A tyrosine with a nearby isoleucine and leucines gives a mostly helical patch of the target, a DNA polymerase beta domain protein region, its hydrophobic character. Polar and charged side chains complete the site, and an 84-residue minibinder meets it with its first two helices. All structures and binding outcomes here are computed, and none has been measured.

Target: MQAIKEQNLKEQVFEFLKTHKDELYEKFGVLHGGFFGSVAKGKEKENSDIDIYVEIEYSRIDLNAYLELIEYLEKAFKRKVDIITSNQLKHMRNHYKQNIIKNEIIHVF

Starting binder, the initial lead: MSGLSREEKIELAYYFLSLFLKMVKDGEFEKASREELAEIYREFLAVIMSGDLRKMREFGEEVARRAEDPILRAFFREFAALAR

This is the structural model for those sequences.
Amino acid sequence: MQAIKEQNLKEQVFEFLKTHKDELYEKFGVLHGGFFGSVAKGKEKENSDIDIYVEIEYSRIDLNAYLELIEYLEKAFKRKVDIITSNQLKHMRNHYKQNIIKNEIIHVF
Amino acid sequence: MSGLSREEKIELAYYFLSLFLKMVKDGEFEKASREELAEIYREFLAVIMSGDLRKMREFGEEVARRAEDPILRAFFREFAALAR
């Protein structure tokens, strides 16, 4: 019904990450970005968080930059954002959940 | 030995790092400044990436000793226990 009038959230996240990849690298050190979870599967509810995947250049890893990245994305999507980094995913203890996330990630850049 | 290999301890250390970031985002360390937490995070990541269990233990013990925030102290006490 509303598909013509507005992009769904999956498309909005994809296009934002794609069109802002240079800014994400310059401001936050993001080398690769993607998303997963309910939004990537098209099964989000109205209040679902957006699960973002990032690889951050090691020399740029910083808590303030990480928190600012979350704020930046939450402002853009008007929703709460949860971030998992490539290091967190690589070393995730729950290998079943790790594999589910790896298979779900839509890698934008 | 304790049932955790060195590799399993490092994996669990990264779990602690992920939990730390979530707790910072959620504001759970009420008596710690953003600047203090940023400095802790940098050292935390560095010792985990070193893979040196002794450095990880010593770091956790030092944070637990100096921090004013009781949740931060408990968090790093448990992290230090992970490393030995």
């Amino acid at each position: 019904m509303q598909a013509i009038k507005e992009q769904n959230l999956k498309e909005q996240v994809f296009e934002f990450l794609k069109t802002h990849k240079d800014e994400l690298y310059e401001k936050f050190g993001v080398l690769h970005g993607g998303f997963f979870g309910s939004v990537a599967k098209g099964k989000e509810k109205e209040n679902s968080d957006i699960d973002i995947y990032v690889e951050i250049e090691y020399s740029r890893i910083d808590l303030n930059a990480y928190l600012e990245l979350i704020e930046y994305l939450e402002k853009a999507f008007k929703r709460k954002v949860d971030i998992i980094t490539s290091n967190q995913l690589k070393h995730m203890r729950n290998h079943y959940k790790q594999n589910i996330i790896k298979n779900e990630i839509i890698h934008v850049f | 030995m304790s049932g955790l290999s060195r590799e399993e301890k490092i994996e669990l250390a990264y779990y602690f790092l992920s939990l730390f970031l979530k707790m910072v985002k959620d504001g759970e360390f009420e008596k710690a400044s953003r600047e203090e937490l940023a400095e802790i995070y940098r050292e935390f990541l560095a010792v985990i990436m070193s893979g040196d269990l002794r450095k990880m233990r010593e770091f956790g013990e030092e944070v637990a000793r100096r921090a004013e925030d009781p949740i931060l102290r408990a968090f790093f006490r448990e992290f230090a226990a992970l490393a030995r």

The first mutant, Ala67Val, is predicted to bind about as well as the starting design. Binder position 67 lies in a loop where neither side chain makes a lasting contact with the target. Alanine is retained.

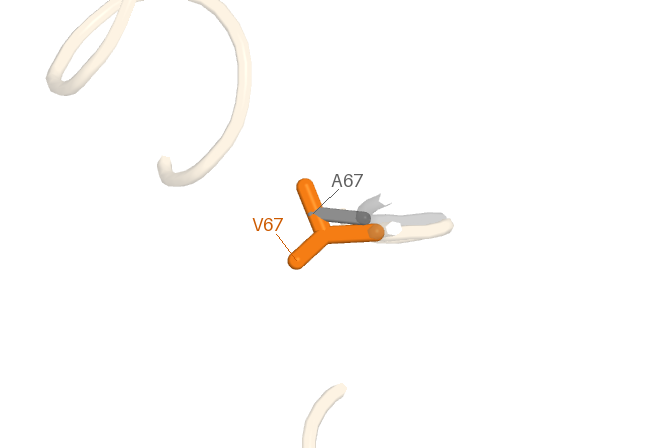
Ala67Val, with no target residue near enough to draw; close-ups show old side chains in gray, new ones in orange and target residues in blue. Each close-up shows one of several predicted models, with close polar atoms joined by dashes; the description keeps to bonds found in a majority of the models.

Leu12Tyr, in helix 1, leaves the modelled likelihood of binding essentially unchanged. Both side chains rest against target Arg93, so the ring apparently offers no advantage, and leucine stays.

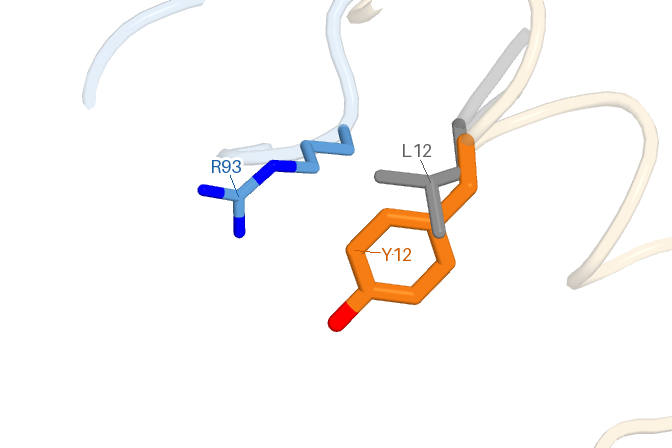
Leu12Tyr beside target Arg93.

Arg34Glu/Leu45Lys, in helix 2, is far less likely to bind, by the model. In the current lead, Arg34 lies against target Asn64 and Leu67, and Leu45 against target Ile61. The mutant cannot be placed reliably. Either the charge reversal or the new charge beside a hydrophobic residue could be responsible.

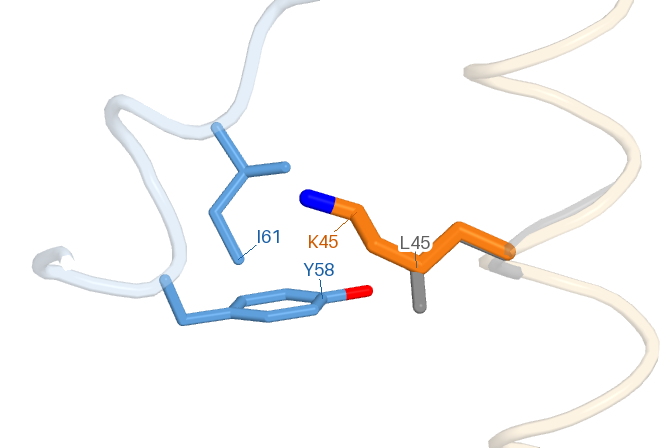
Leu45Lys laid onto the earlier pose, with target Tyr58 and Ile61.

Leu45Ala is predicted to bind far better and becomes the current lead. Alanine gives up the contact with target Ile61, and the binder shifts. Its Glu11 gains packing and a salt bridge with target Lys90, and its Leu12 meets target His91. Meanwhile, binder Tyr14 leaves that histidine, Ser18 loses its hydrogen bond to target Gln88, and Arg34 stops packing against target Asn64. The smaller side chain may let the helices settle more favorably, which suggests that a contact is not always worth keeping.

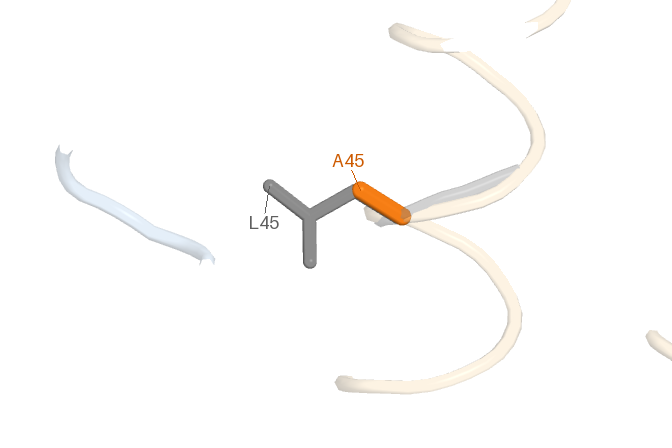
Leu45Ala, with the old binder laid onto the new pose and no target residue near enough to draw.

With Lys22Gln in helix 1, predicted binding is far worse. The lysine only grazes target Tyr66 and Gln88, yet the mutant has no dependable placement. The lost positive charge may matter, but these slight contacts do not explain the result.

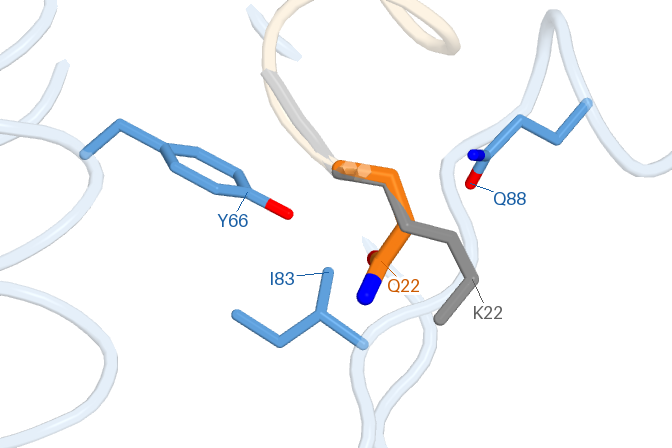
Lys22Gln laid onto the earlier pose, with target Tyr66, Ile83 and Gln88.

The model rates Tyr14Val/Met49Ala much less likely to bind. In the current lead, Tyr14 of helix 1 and Met49 of helix 2 both press against target Tyr58, and the methionine also reaches target Ser59. No convincing complex emerges, plausibly because shortening both strips away the packing around the target's ring.

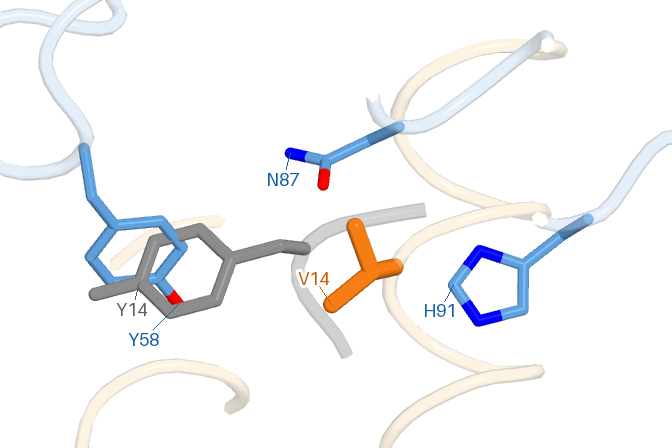
Tyr14Val with target Tyr58, Asn87 and His91.

Leu17Glu, in helix 1, makes little difference to predicted binding. Leucine lies against target Tyr58, whereas glutamate merely brushes target Gln88 in a shifted pose. Binder Glu11 trades target Lys90 for packing against Arg93 and a hydrogen bond to His95, while binder Leu12 moves from target His91 to Arg93. Gains seem to offset losses, and the substitution is not kept.

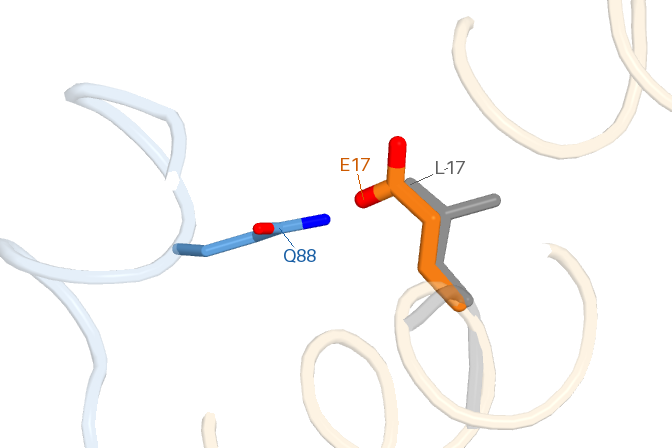
Leu17Glu with target Gln88, the old binder laid onto the new pose.

Tyr14Ser/Lys22Leu is predicted to bind far worse than the current lead. It removes both the ring that meets target Tyr58 and the charge near target Tyr66 and Gln88, and its position on the target becomes uncertain. Either loss could contribute.

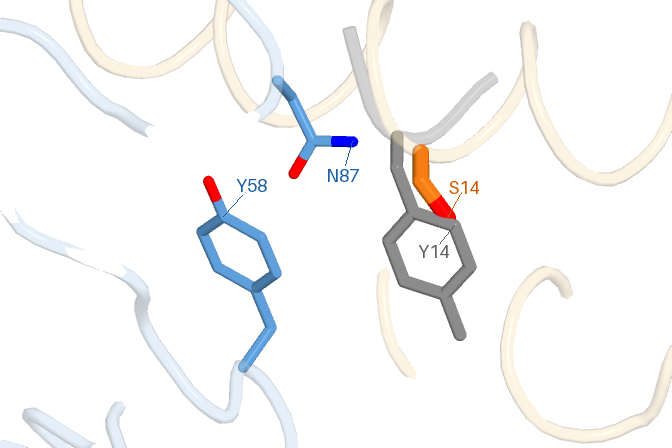
Tyr14Ser with target Tyr58 and Asn87.

Glu11Asp, in helix 1, is more likely to bind, by the model, and joins Leu45Ala in the current lead. Aspartate preserves the packing and salt bridge with target Lys90, and forms a hydrogen bond to target His91 where glutamate simply leaned on it. Being one methylene shorter, it probably holds its carboxylate where both partners can use it.

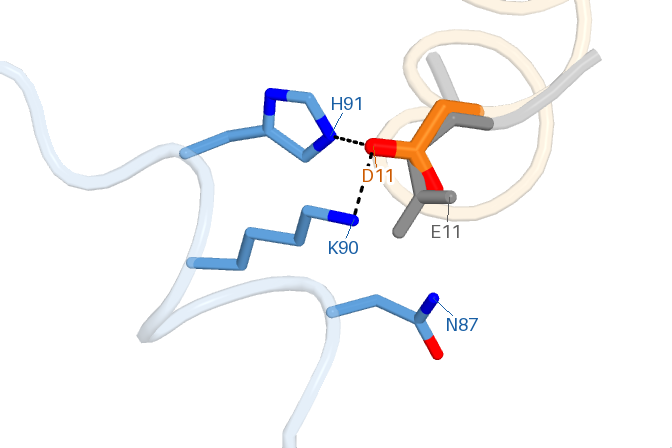
Glu11Asp with target Asn87, Lys90 and His91.

For Asp11Thr/Lys25Tyr, both in helix 1, the prediction is much worse binding. Threonine cannot form the salt bridge to target Lys90, and a bulky ring replaces the flexible lysine that lay along target Leu67 and Ile70. The mutant yields no trustworthy pose, and the two effects cannot be separated.

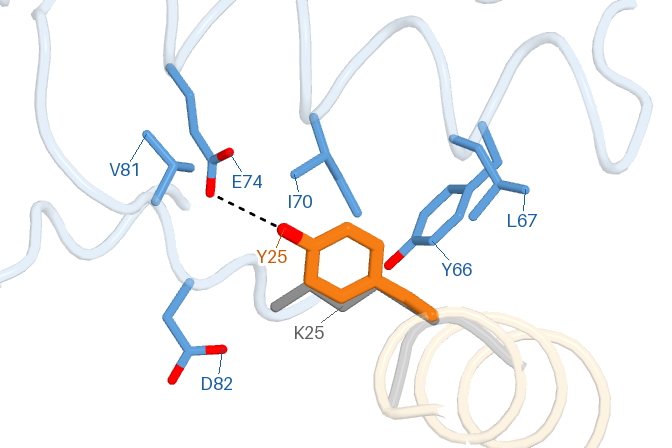
Lys25Tyr with target Tyr66, Leu67, Ile70, Glu74, Val81 and Asp82.

Tyr14Phe/Tyr41Ala makes binding far less likely in the model. Phenylalanine still meets target Tyr58, although binder Leu17 moves from that ring to target Ile61. In binder helix 2, Tyr41 hydrogen-bonds to the backbone of target Ile61 and fits against Asp62 and Leu63, whereas alanine scarcely reaches that leucine. This loss is the likelier cause, though it is not tested alone.

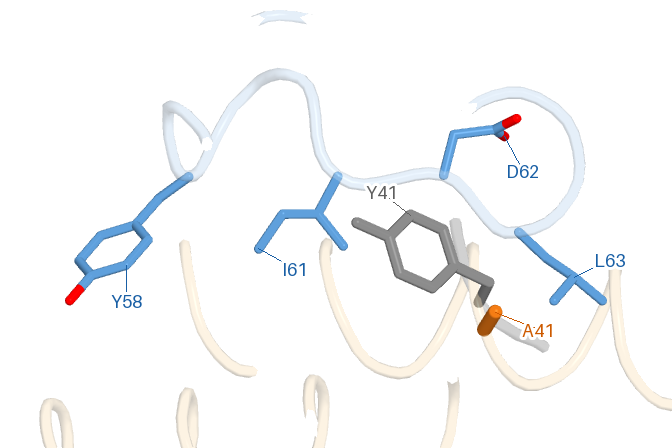
Tyr41Ala with target Tyr58, Ile61, Asp62 and Leu63.

Tyr14Phe/Lys25Gln is predicted to bind worse. Phenylalanine again stays against target Tyr58, while glutamine keeps target Ile70, loses Leu67 and hydrogen-bonds to Tyr66. Binder Ser18 also gains a backbone hydrogen bond with target Gln88, and binder Lys22 a salt bridge with target Asp82. Polar contacts compete with water, so these may not repay the lost packing or the missing tyrosine hydroxyl.

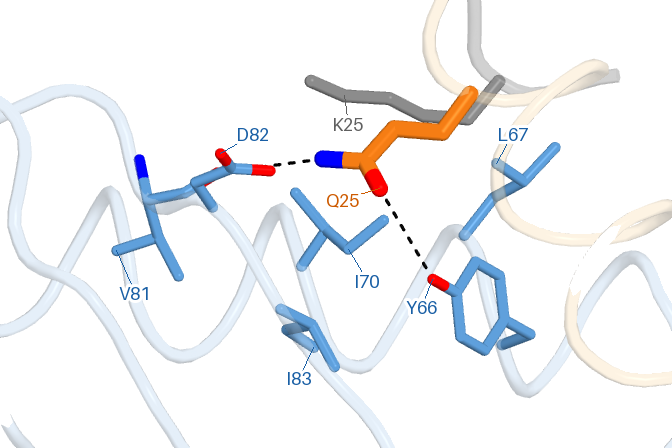
Lys25Gln with target neighbors including Tyr66, Leu67, Ile70 and Asp82.

Predicted binding is far worse for Leu12Trp/Leu21Val, in helix 1. Tryptophan lies against target Arg93 rather than His91, and valine retains leucine's partners, target Leu63 and Tyr66. The pose shifts, however. Binder Tyr14 leaves target Tyr58 for Asn87 and His91, binder Asp11 loses its salt bridge, and binder Tyr15 parts from target Gln88, while binder Arg34 regains target Asn64. Added bulk at one position or shorter reach at the other may drive the rearrangement.

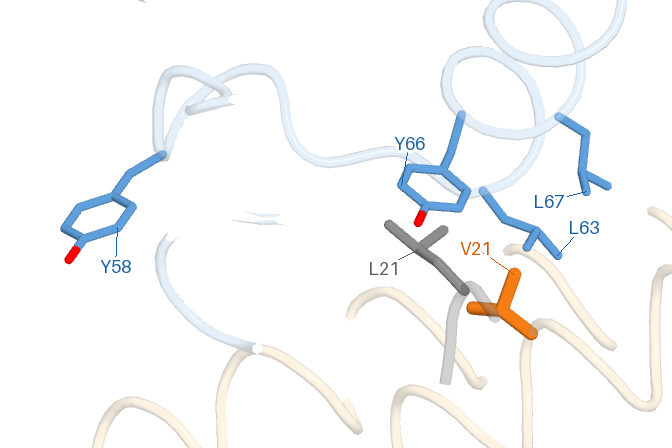
Leu21Val with target Tyr58, Leu63, Tyr66 and Leu67.

Asp11His/Tyr14His is, by the model, much less likely to bind. No reliable pose is found. The carboxylate that pairs with target Lys90 and His91 is gone, and a smaller, more polar ring replaces the partner of target Tyr58, so either substitution may be at fault.

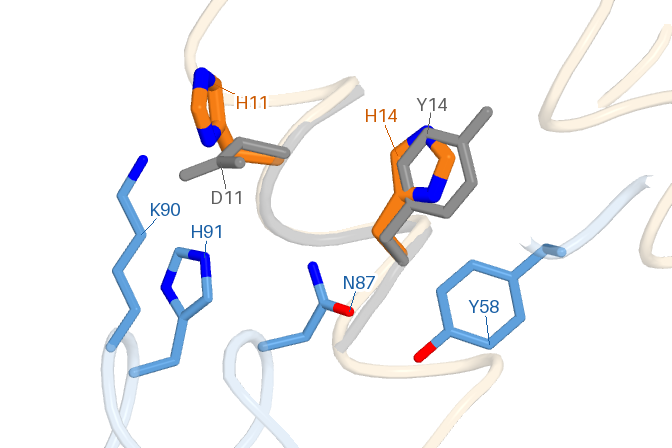
Asp11His/Tyr14His laid onto the earlier pose, with target Tyr58, Asn87, Lys90 and His91.

The single substitution Leu21His gives far worse predicted binding. Leucine nestles against target Leu63 and Tyr66, while the mutant finds no clear placement. A flat, polar imidazole presumably fits this hydrophobic spot poorly.

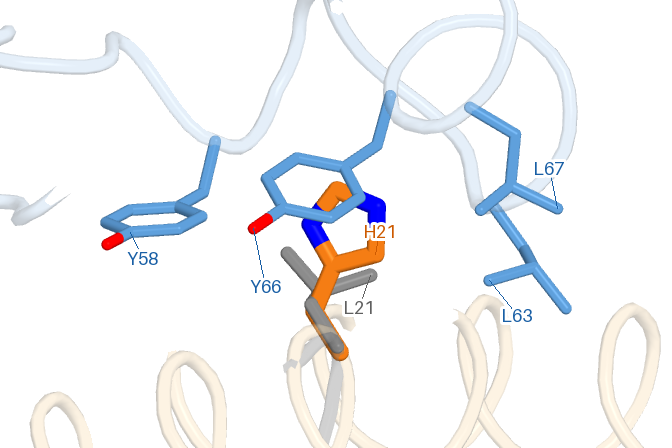
Leu21His laid onto the earlier pose, with target Tyr58, Leu63, Tyr66 and Leu67.

Lys25His/Ile71Val is predicted to bind better than the current lead, and both substitutions are kept. Histidine rests against target Leu67 and Ile70, as lysine did, while binder position 71, in helix 4, has no persistent target contact before or after. A compact, mostly neutral ring may suit those hydrophobic partners, or valine may adjust the binder's own packing. The contacts do not settle which.

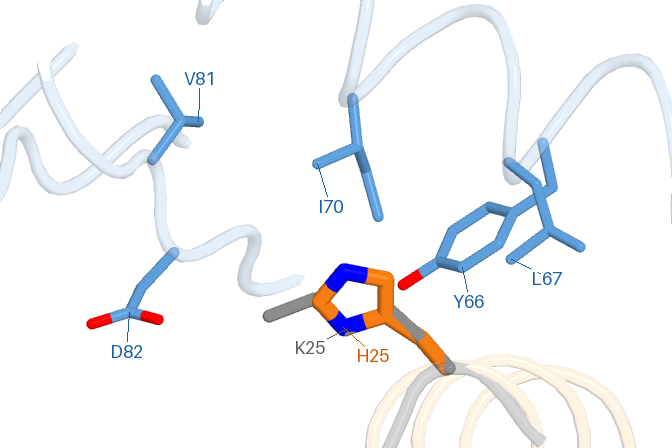
Lys25His with target Tyr66, Leu67, Ile70, Val81 and Asp82.

The best design overall is Glu11Asp/Lys25His/Leu45Ala/Ile71Val. It is predicted to bind far better than the starting binder, and its interface is modelled with confidence.

Final binder: MSGLSREEKIDLAYYFLSLFLKMVHDGEFEKASREELAEIYREFAAVIMSGDLRKMREFGEEVARRAEDPVLRAFFREFAALAR

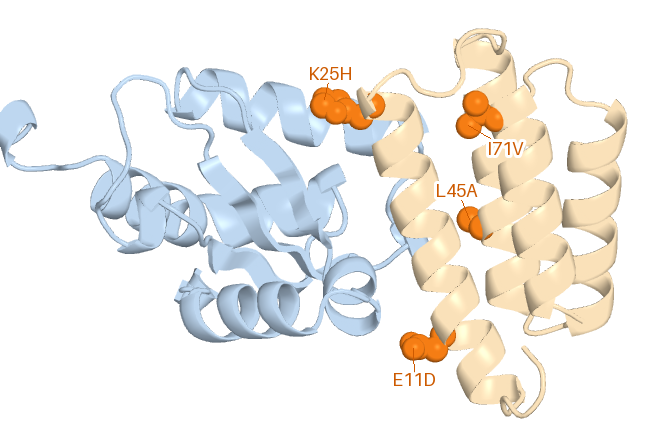
The final complex, with the target pale blue, the binder pale orange and side chains that differ from the start as orange spheres.

The predictions favor a binder that covers the target's hydrophobic patch with closely fitted side chains. Binder Leu21, Val24, Ala38 and Tyr41 gather around target Leu63, with the tyrosine also hydrogen-bonding to the target backbone. Binder Tyr14, Leu17 and Met49 surround target Tyr58, although position 17 tolerates glutamate. Toward the polar side, the model prefers a short acid at binder position 11 for target Lys90 and His91, accompanied by binder Tyr15 and Ser18 against target Gln88. It also favors a small residue at binder position 45, lysine at 22 and, at least alongside Val71, histidine at 25.

The predictions argue against histidine at binder position 21 and against giving up Lys22. On the less direct evidence of paired substitutions, they also discourage removing the charge at position 11 or trimming the binder's large side chains at 14, 41 and 49.